# Recognizing a strand and a mixed surface on a Bacillaceae lipoprotein

An exposed β-strand offers backbone hydrogen bonds that almost any sequence could make, so a partner must distinguish itself through its side chains. At this site on a Bacillaceae lipoprotein, those side chains face a mixture of aromatic rings, methionines and charged groups, and must cover nonpolar surface without stranding polar atoms. All structures and effects described here come from computation, not experiment.

Target sequence: MNKHVVFILIVTFFMFCGCTKKEIYRYEGEPLEIAVAGDKKLPRFQNIVYDYVALADLDQSDTRYDALIITRSAFPEADQDKYVPFFQSVKYPVFFYGADDFKYFAFTVEGMTIDMAKYENSPYVQGFKNLDDGTRIGWGFELPNDEKEKVDEKEMLLRIFNAINSNND

Starting binder: SKQAAIDTIKDFLYPVLLLKKKEPPTDEEVEELGKLVESFSYDDDKGEMKYKFSPELEEIIENAPK

Computed backbone of the complex, before any changes:
């Protein structure tokens, strides 16, 4: 494609994106491109690009993403054993958004299911990153027990972005 | 918290043993398997755990029956 066609498509895309969500939140870290698997539309932030994709499209060589966020509707698909090699080898951080009743290890072990990994009071957001030396990083971000309407998805996502940036060095 | 991160590792080891034994493991069996965790640290400021399983533990996980 020539660059004029690409430019026109980009401009048109921005016009459509402005129809349903008007709020763009502040984010002062490095620009991030984040793959999102699931039906949930995440709050928009400055310098954050969400690419809403099917999990099946990611497991072949998606090395351009700074992270993957998996939301609840994609959890049953992510639990399939065919994705275990992907989760065991992926080099960018992976976060499970809304995973408050199971442990994320359900997705990283062949034969293990969400039902086998059911745990009450699991962190609302759980994440991991594989390091080159075999070390793994794990994250658990809990909702405050006594914060009802003041804690929102904006604060959870900012914690995710900060975790990504802290481990990109 | 550090204890919550330690509990998360134990919560992982339990179902690994369940797959291997085909029956519920005891707390003692989980603790013994946990000794094969080669390193563990927790950073309170970042809310991050870092951990590494020994090669023996990785083999047990990979070879757990399905």
């Amino acid at each position: 494609m020539n660059k004029h066609v690409v430019f026109i498509l980009i401009v048109t895309f921005f016009m459509f994106c402005g129809c349903t969500k008007k709020e763009i939140y502040r984010y002062e870290g490095e620009p991030l491109e984040i793959a999102v698997a699931g039906d949930k539309k995440l709050p928009r932030f400055q310098n954050i690009v969400y690419d809403y994709v099917a999990l099946a499209d990611l497991d072949q060589s998606d090395t351009r993403y700074d992270a993957l966020i998996i939301t609840r509707s994609a959890f049953p698909e992510a639990d399939q054993d065919k994705y275990v090699p992907f989760f065991q080898s992926v080099k960018y951080p992976v976060f499970f958004y809304g995973a408050d009743d199971f442990k994320y290890f359900a997705f990283t072990v062949e034969g293990m299911t969400i039902d086998m990994a059911k745990y009450e009071n699991s962190p609302y957001v759980q994440g991991f990153k594989n390091l080159d030396d075999g070390t793994r990083i794990g994250w658990g971000f809990e909702l405050p027990n006594d914060e009802k309407e003041k804690v929102d998805e904006k604060e959870m996502l900012l914690r995710i972005f900060n975790a990504i940036n802290s481990n990109n060095d | 918290s550090k204890q919550a991160a330690i509990d998360t590792i134990k919560d992982f080891l339990y179902p690994v043993l369940l797959l291997k034994k085909k029956e519920p493991p005891t707390d003692e069996e989980v603790e013994e398997l946990g000794k094969l965790v080669e390193s563990f640290s927790y950073d309170d400021d970042k809310g991050e755990m870092k951990y590494k399983f020994s090669p023996e533990l990785e083999e047990i996980i990979e070879n757990a029956p399905k």

The 66-residue minibinder lays its second strand along target Arg136 to Gly138 and its first helix across target Phe105 and Met112. Below, residues numbered above 100 belong to the target and the rest to the binder. Each candidate is built from and compared with the reference, the best design so far.

## The paired strand and its surroundings

The first candidate carries Glu48→Leu. The glutamate rests against Ile137 and Trp139 and hydrogen-bonds to Trp139 and Asn167. The predicted effect on binding is strongly negative. Leucine keeps the packing but makes neither hydrogen bond, suggesting that this position needs a polar tip.

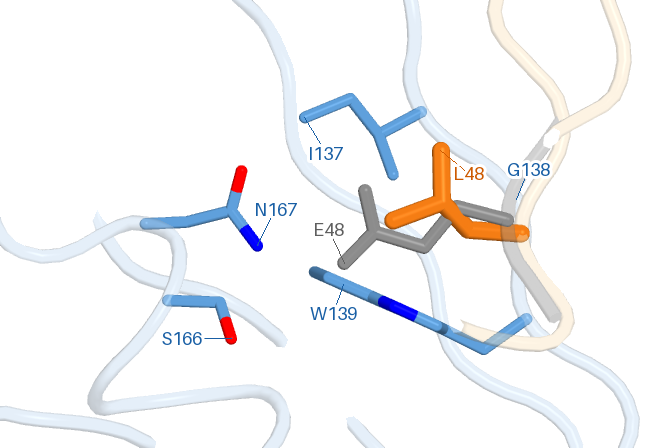
Glu48→Leu beside Ile137, Trp139 and Asn167, with the old side chain gray, the new one orange and target residues blue. Only one of the repeated predictions is pictured each time, with dashes for its possible hydrogen bonds; some don't hold up in repeat predictions, and the text doesn't count them.

Glu58→Tyr, in the third helix, replaces a salt-bridge partner of Arg136. Taken alone, this variant is predicted to bind less tightly than the reference. Tyrosine finds no lasting contact, so the ion pair is apparently lost without compensation.

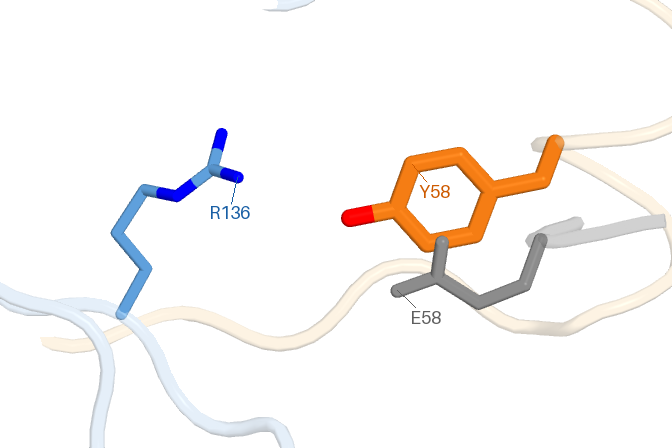
Glu58→Tyr near target Arg136.

Tyr51→Gln and Lys66→Glu come together. The tyrosine hydrogen-bonds to Tyr104, lies against Phe105 and Arg136, and pairs with the Arg136 backbone; the terminal lysine touches Glu110. This binder is predicted to bind far more weakly. It cannot be placed reliably on the target, and neither mutation can be singled out.

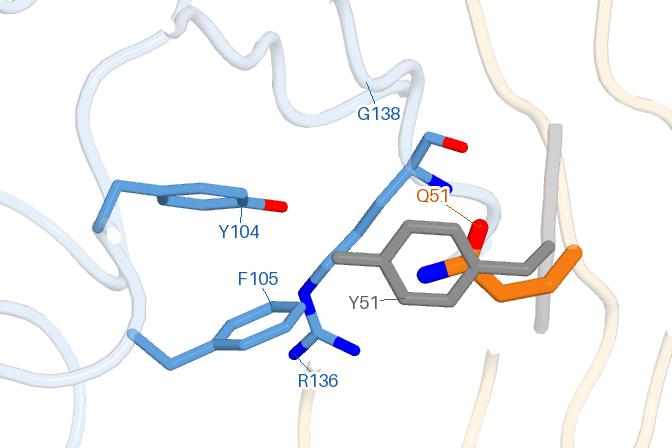
Tyr51→Gln, laid onto the earlier design's pose, with target Tyr104, Phe105 and Arg136.

Gly47→Glu and Met49→Phe alter the strand. The glycine only grazes Gly138 to Gly140, while the methionine sits on Gly138 and pairs with its backbone. The modelled complex is likely tighter, and this candidate becomes the reference. Glu47 reaches Phe141 and forms a salt bridge with Arg159, while Phe49 keeps the pairing and extends to Trp139. Either or both could supply the gain.

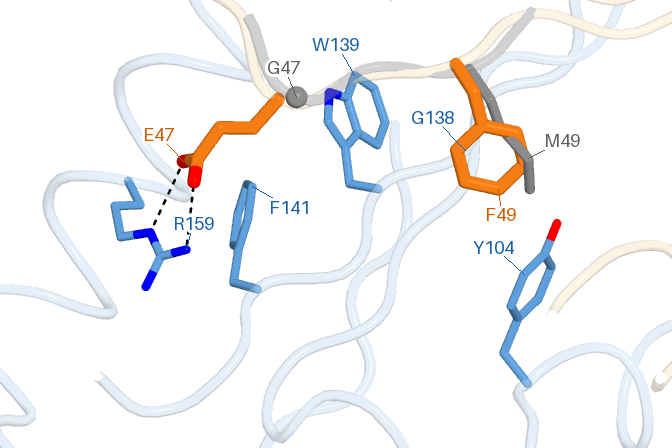
Gly47→Glu and Met49→Phe with target Gly138, Trp139, Phe141 and Arg159.

Phe49→Ile exchanges the ring now covering Gly138 and Trp139. The computed effect on binding is negative. Isoleucine holds on to Gly138 but misses Trp139. Glycine, having no side chain, leaves a flat surface that a ring probably covers better than a branched chain.

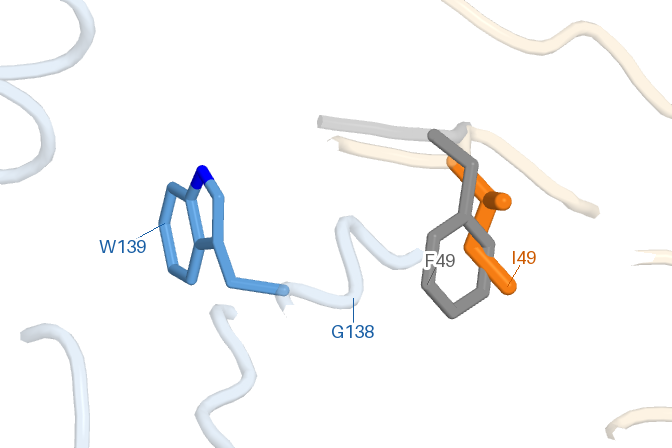
Phe49→Ile over target Gly138 and Trp139.

Tyr51→Glu is combined with Lys52→Ser. The tyrosine engages Tyr104 and Arg136, and the lysine lies along Gly134 and Thr135, hydrogen-bonding to the Asp133 backbone. This variant is expected to bind far less tightly than the reference. No dependable arrangement emerges, so the contacts cannot explain the loss, although position 51 is shared with the earlier unplaced candidate.

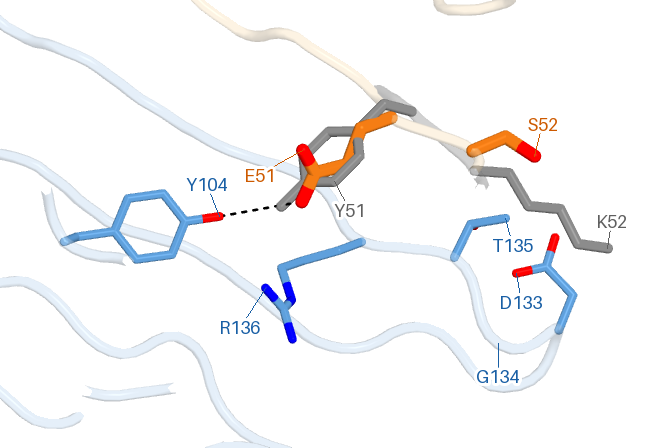
Tyr51→Glu and Lys52→Ser with target Tyr104 and Asp133 to Arg136.

## The first helix and the rim

Ala4→Arg and Lys46→Trp change peripheral residues that merely brush Glu142 and Trp139, respectively. Predicted binding is much weaker. Arg4 gains a salt bridge to Glu142, Trp46 finds no steady partner, and Asp11 loses its contact with Phe105 and its backbone hydrogen bond to Tyr119. These shifts do not clearly explain so large a drop, but a new ion pair evidently guarantees nothing.

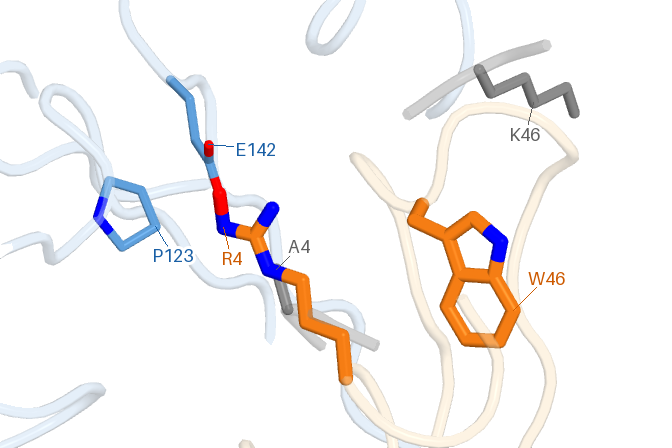
Ala4→Arg and Lys46→Trp, with target Pro123 and Glu142.

Asp11→Val replaces a helix residue that forms a salt bridge with Lys103, touches Phe105 and Tyr119, and makes a backbone hydrogen bond with the latter. The resulting complex is predicted to be looser. Valine still meets Lys103 and Tyr119 but makes neither polar interaction, which suggests that the lysine is better matched by an acid.

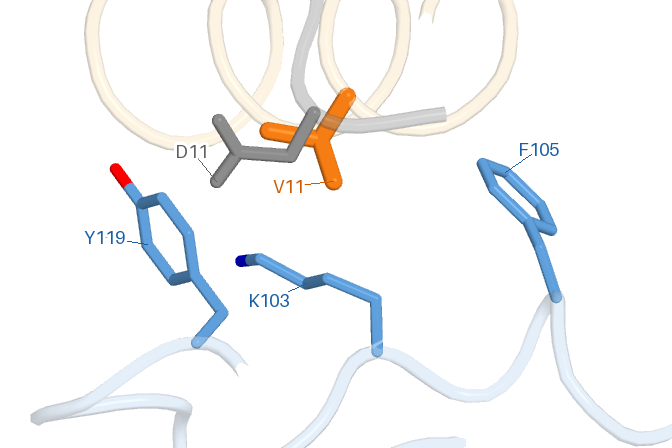
Asp11→Val with target Lys103, Phe105 and Tyr119.

Phe12→Met changes the neighboring residue, which leans on Phe105 and Val109. The predicted effect is about neutral, and the reference stays. Methionine settles against Tyr104 and Phe105, so a flexible nonpolar chain seems an adequate substitute for the ring.

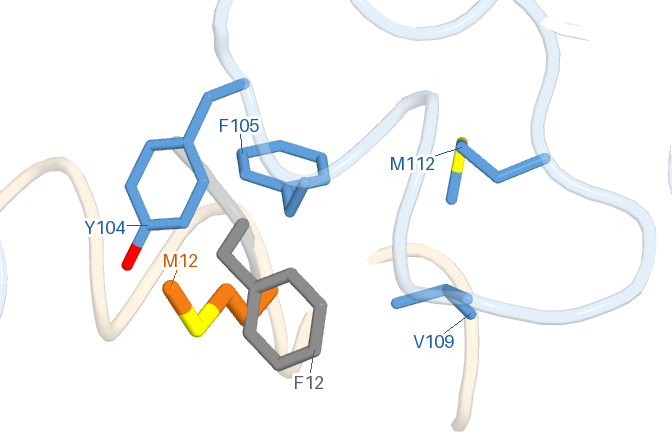
Phe12→Met among target Tyr104, Phe105, Val109 and Met112.

## Side chains along the strand

Phe49→Ser again alters the residue over Gly138 and Trp139. By itself, it is expected to loosen the binder's hold. Serine preserves the pairing and adds a hydrogen bond to the Gly138 backbone, but gives up the packing. As with isoleucine, lost coverage of Trp139 is a plausible cause.

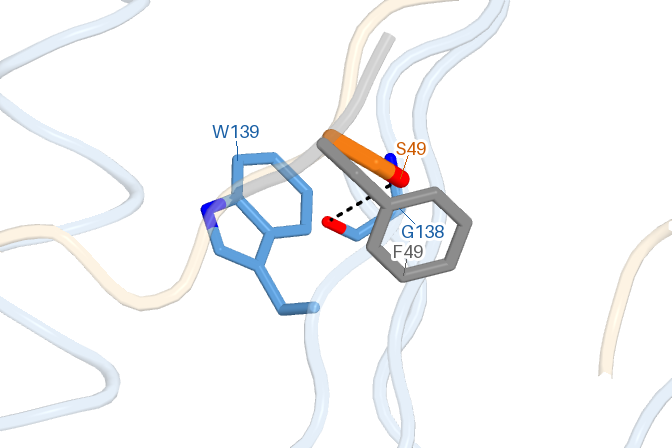
Phe49→Ser over target Gly138 and Trp139.

Glu48→Trp and Tyr51→Leu replace the residues that hydrogen-bond to Trp139 and Asn167, and to Tyr104, respectively. This binder is computed to bind more weakly. Trp48 lies on Ile137 and Trp139, and Leu51 retains only backbone pairing with Arg136. Both positions lose their side-chain hydrogen bonds, though their shares of the cost cannot be separated.

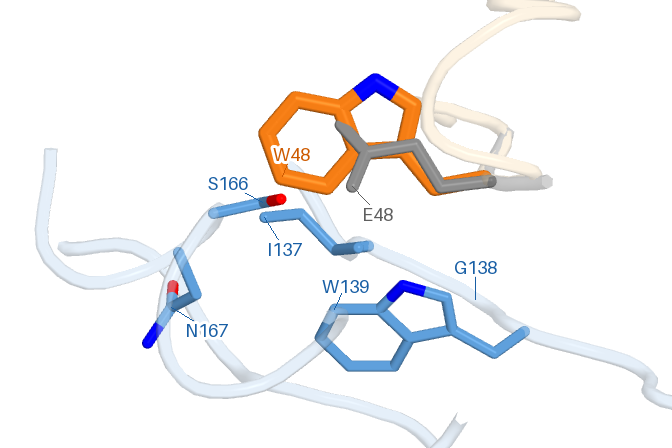
Glu48→Trp with target Ile137, Trp139 and Asn167.

Tyr51→Glu now appears on its own, removing the ring that rests on Arg136 and bonds to Tyr104. The modelled complex is likely much looser. Only the backbone pairing survives at this position, and Phe49 slips off Trp139. Tyrosine's combination of ring and hydroxyl probably helps seat the strand.

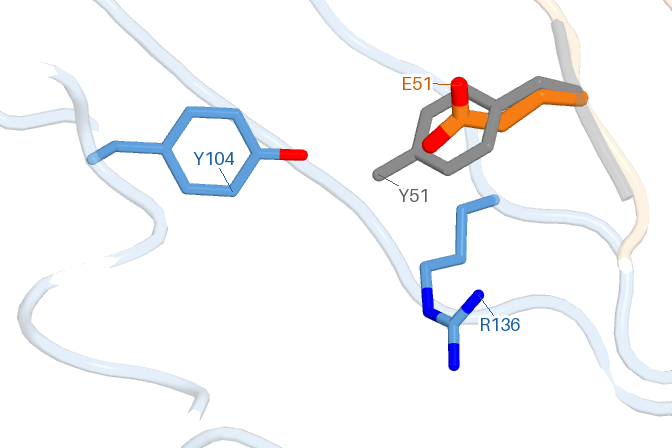
Tyr51→Glu with target Tyr104 and Arg136.

Lys50→Asp reverses the charge of a residue lying against Ile137. The expected effect on binding is roughly neutral, and the mutation is not kept. Aspartate only skims Thr135 to Ile137, implying that the lysine's contact contributes little.

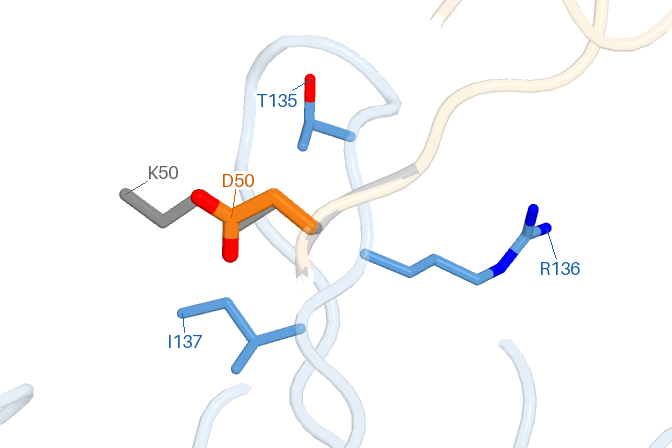
Lys50→Asp near target Thr135, Arg136 and Ile137.

## The methionine patch and the strand

Pro15→Tyr accompanies Tyr51→Glu. The proline, in the first helix, touches Met112, while Tyr51 engages Tyr104 and Arg136. This variant is predicted to bind about as tightly as the reference, which is retained. Tyr15 spreads over Phe105, Met112 and Met116 and hydrogen-bonds to the Met116 backbone; Glu51 now forms a salt bridge with Arg136. Since Tyr51→Glu alone carries a large predicted cost, Tyr15 appears to compensate, perhaps through its broader contact.

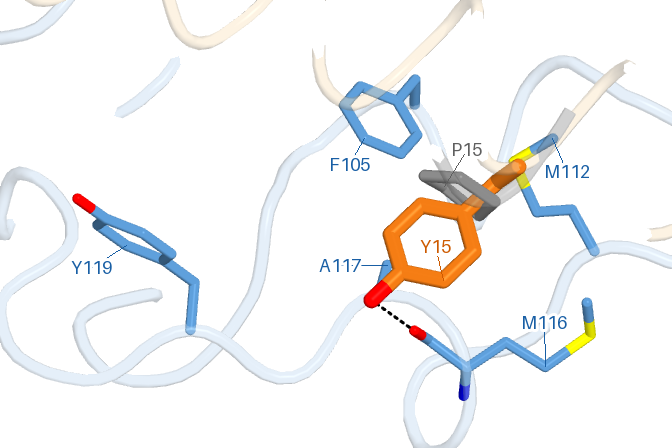
Pro15→Tyr with target Phe105, Met112, Met116 and Tyr119.

Glu48→Arg reverses the charge of the residue that lies on Ile137 and Trp139 and bonds to Trp139 and Asn167. This binder is predicted to bind more strongly and becomes the reference. Arginine keeps the packing and hydrogen-bonds to the backbone of Ser166 and Asp169. Read alongside leucine and tryptophan, this suggests that the position rewards a flexible stem with a hydrogen-bonding tip, and does not require negative charge.

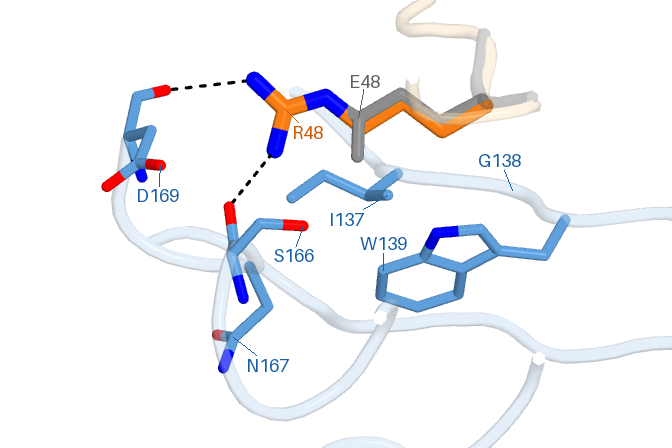
Glu48→Arg with target Ile137, Trp139, Ser166 and Asp169.

Pro15→Asp replaces the proline, which in this reference touches Met112 and Met116. The computed complex is likely tighter, and the mutation is carried forward. Aspartate keeps both contacts, adds Phe105 and Tyr119, and hydrogen-bonds to Tyr119, while Val16 takes over from Leu19 against Met112. Like tyrosine, it offers wider contact and a polar bond; removing a proline may also steady the helix.

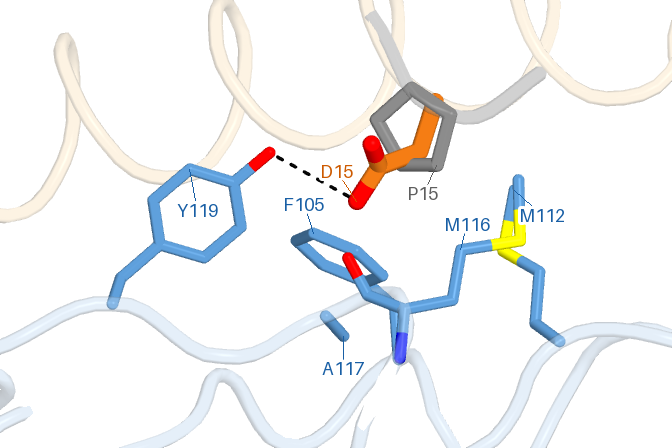
Pro15→Asp with target Phe105, Met112, Met116 and Tyr119.

## The assembled interface

The best design carries Pro15→Asp, Gly47→Glu, Glu48→Arg and Met49→Phe. Its interface is modelled with confidence, and its predicted binding is far better than that of the starting binder.

Final binder: SKQAAIDTIKDFLYDVLLLKKKEPPTDEEVEELGKLVESFSYDDDKERFKYKFSPELEEIIENAPK

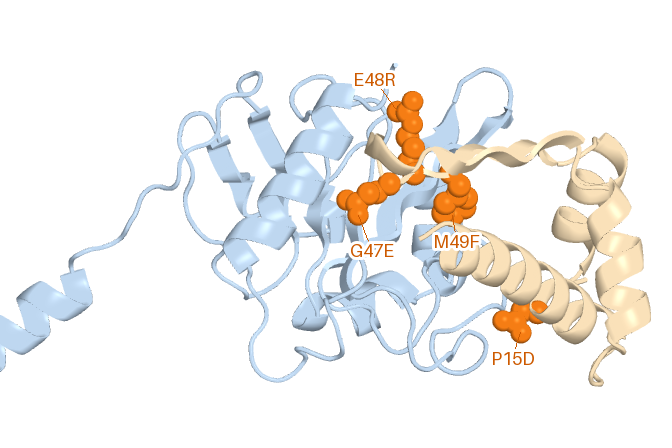
The final complex, with the target pale blue, the binder pale orange and side chains that differ from the start as orange spheres.

The predictions favor a strand paired with target Arg136 and Gly138, bearing an aromatic ring at 49 to reach Trp139, a tyrosine at 51 to bond with Tyr104, and a long polar side chain at 48, with arginine the best of those tried. Acids at 11 and 58 suit Lys103 and Arg136. Glu47 similarly meets Arg159, although its contribution is not isolated. On the first helix, position 15 favors a hydrogen-bonding residue over proline, and position 12 accepts either phenylalanine or methionine. Position 50 tolerates charge reversal.

The predictions disfavor uncharged replacements at 11 and 58, a purely nonpolar side chain at 48, smaller side chains at 49, the loss of Tyr51 without compensation, and the bulky pairing of Arg4 with Trp46 at the rim.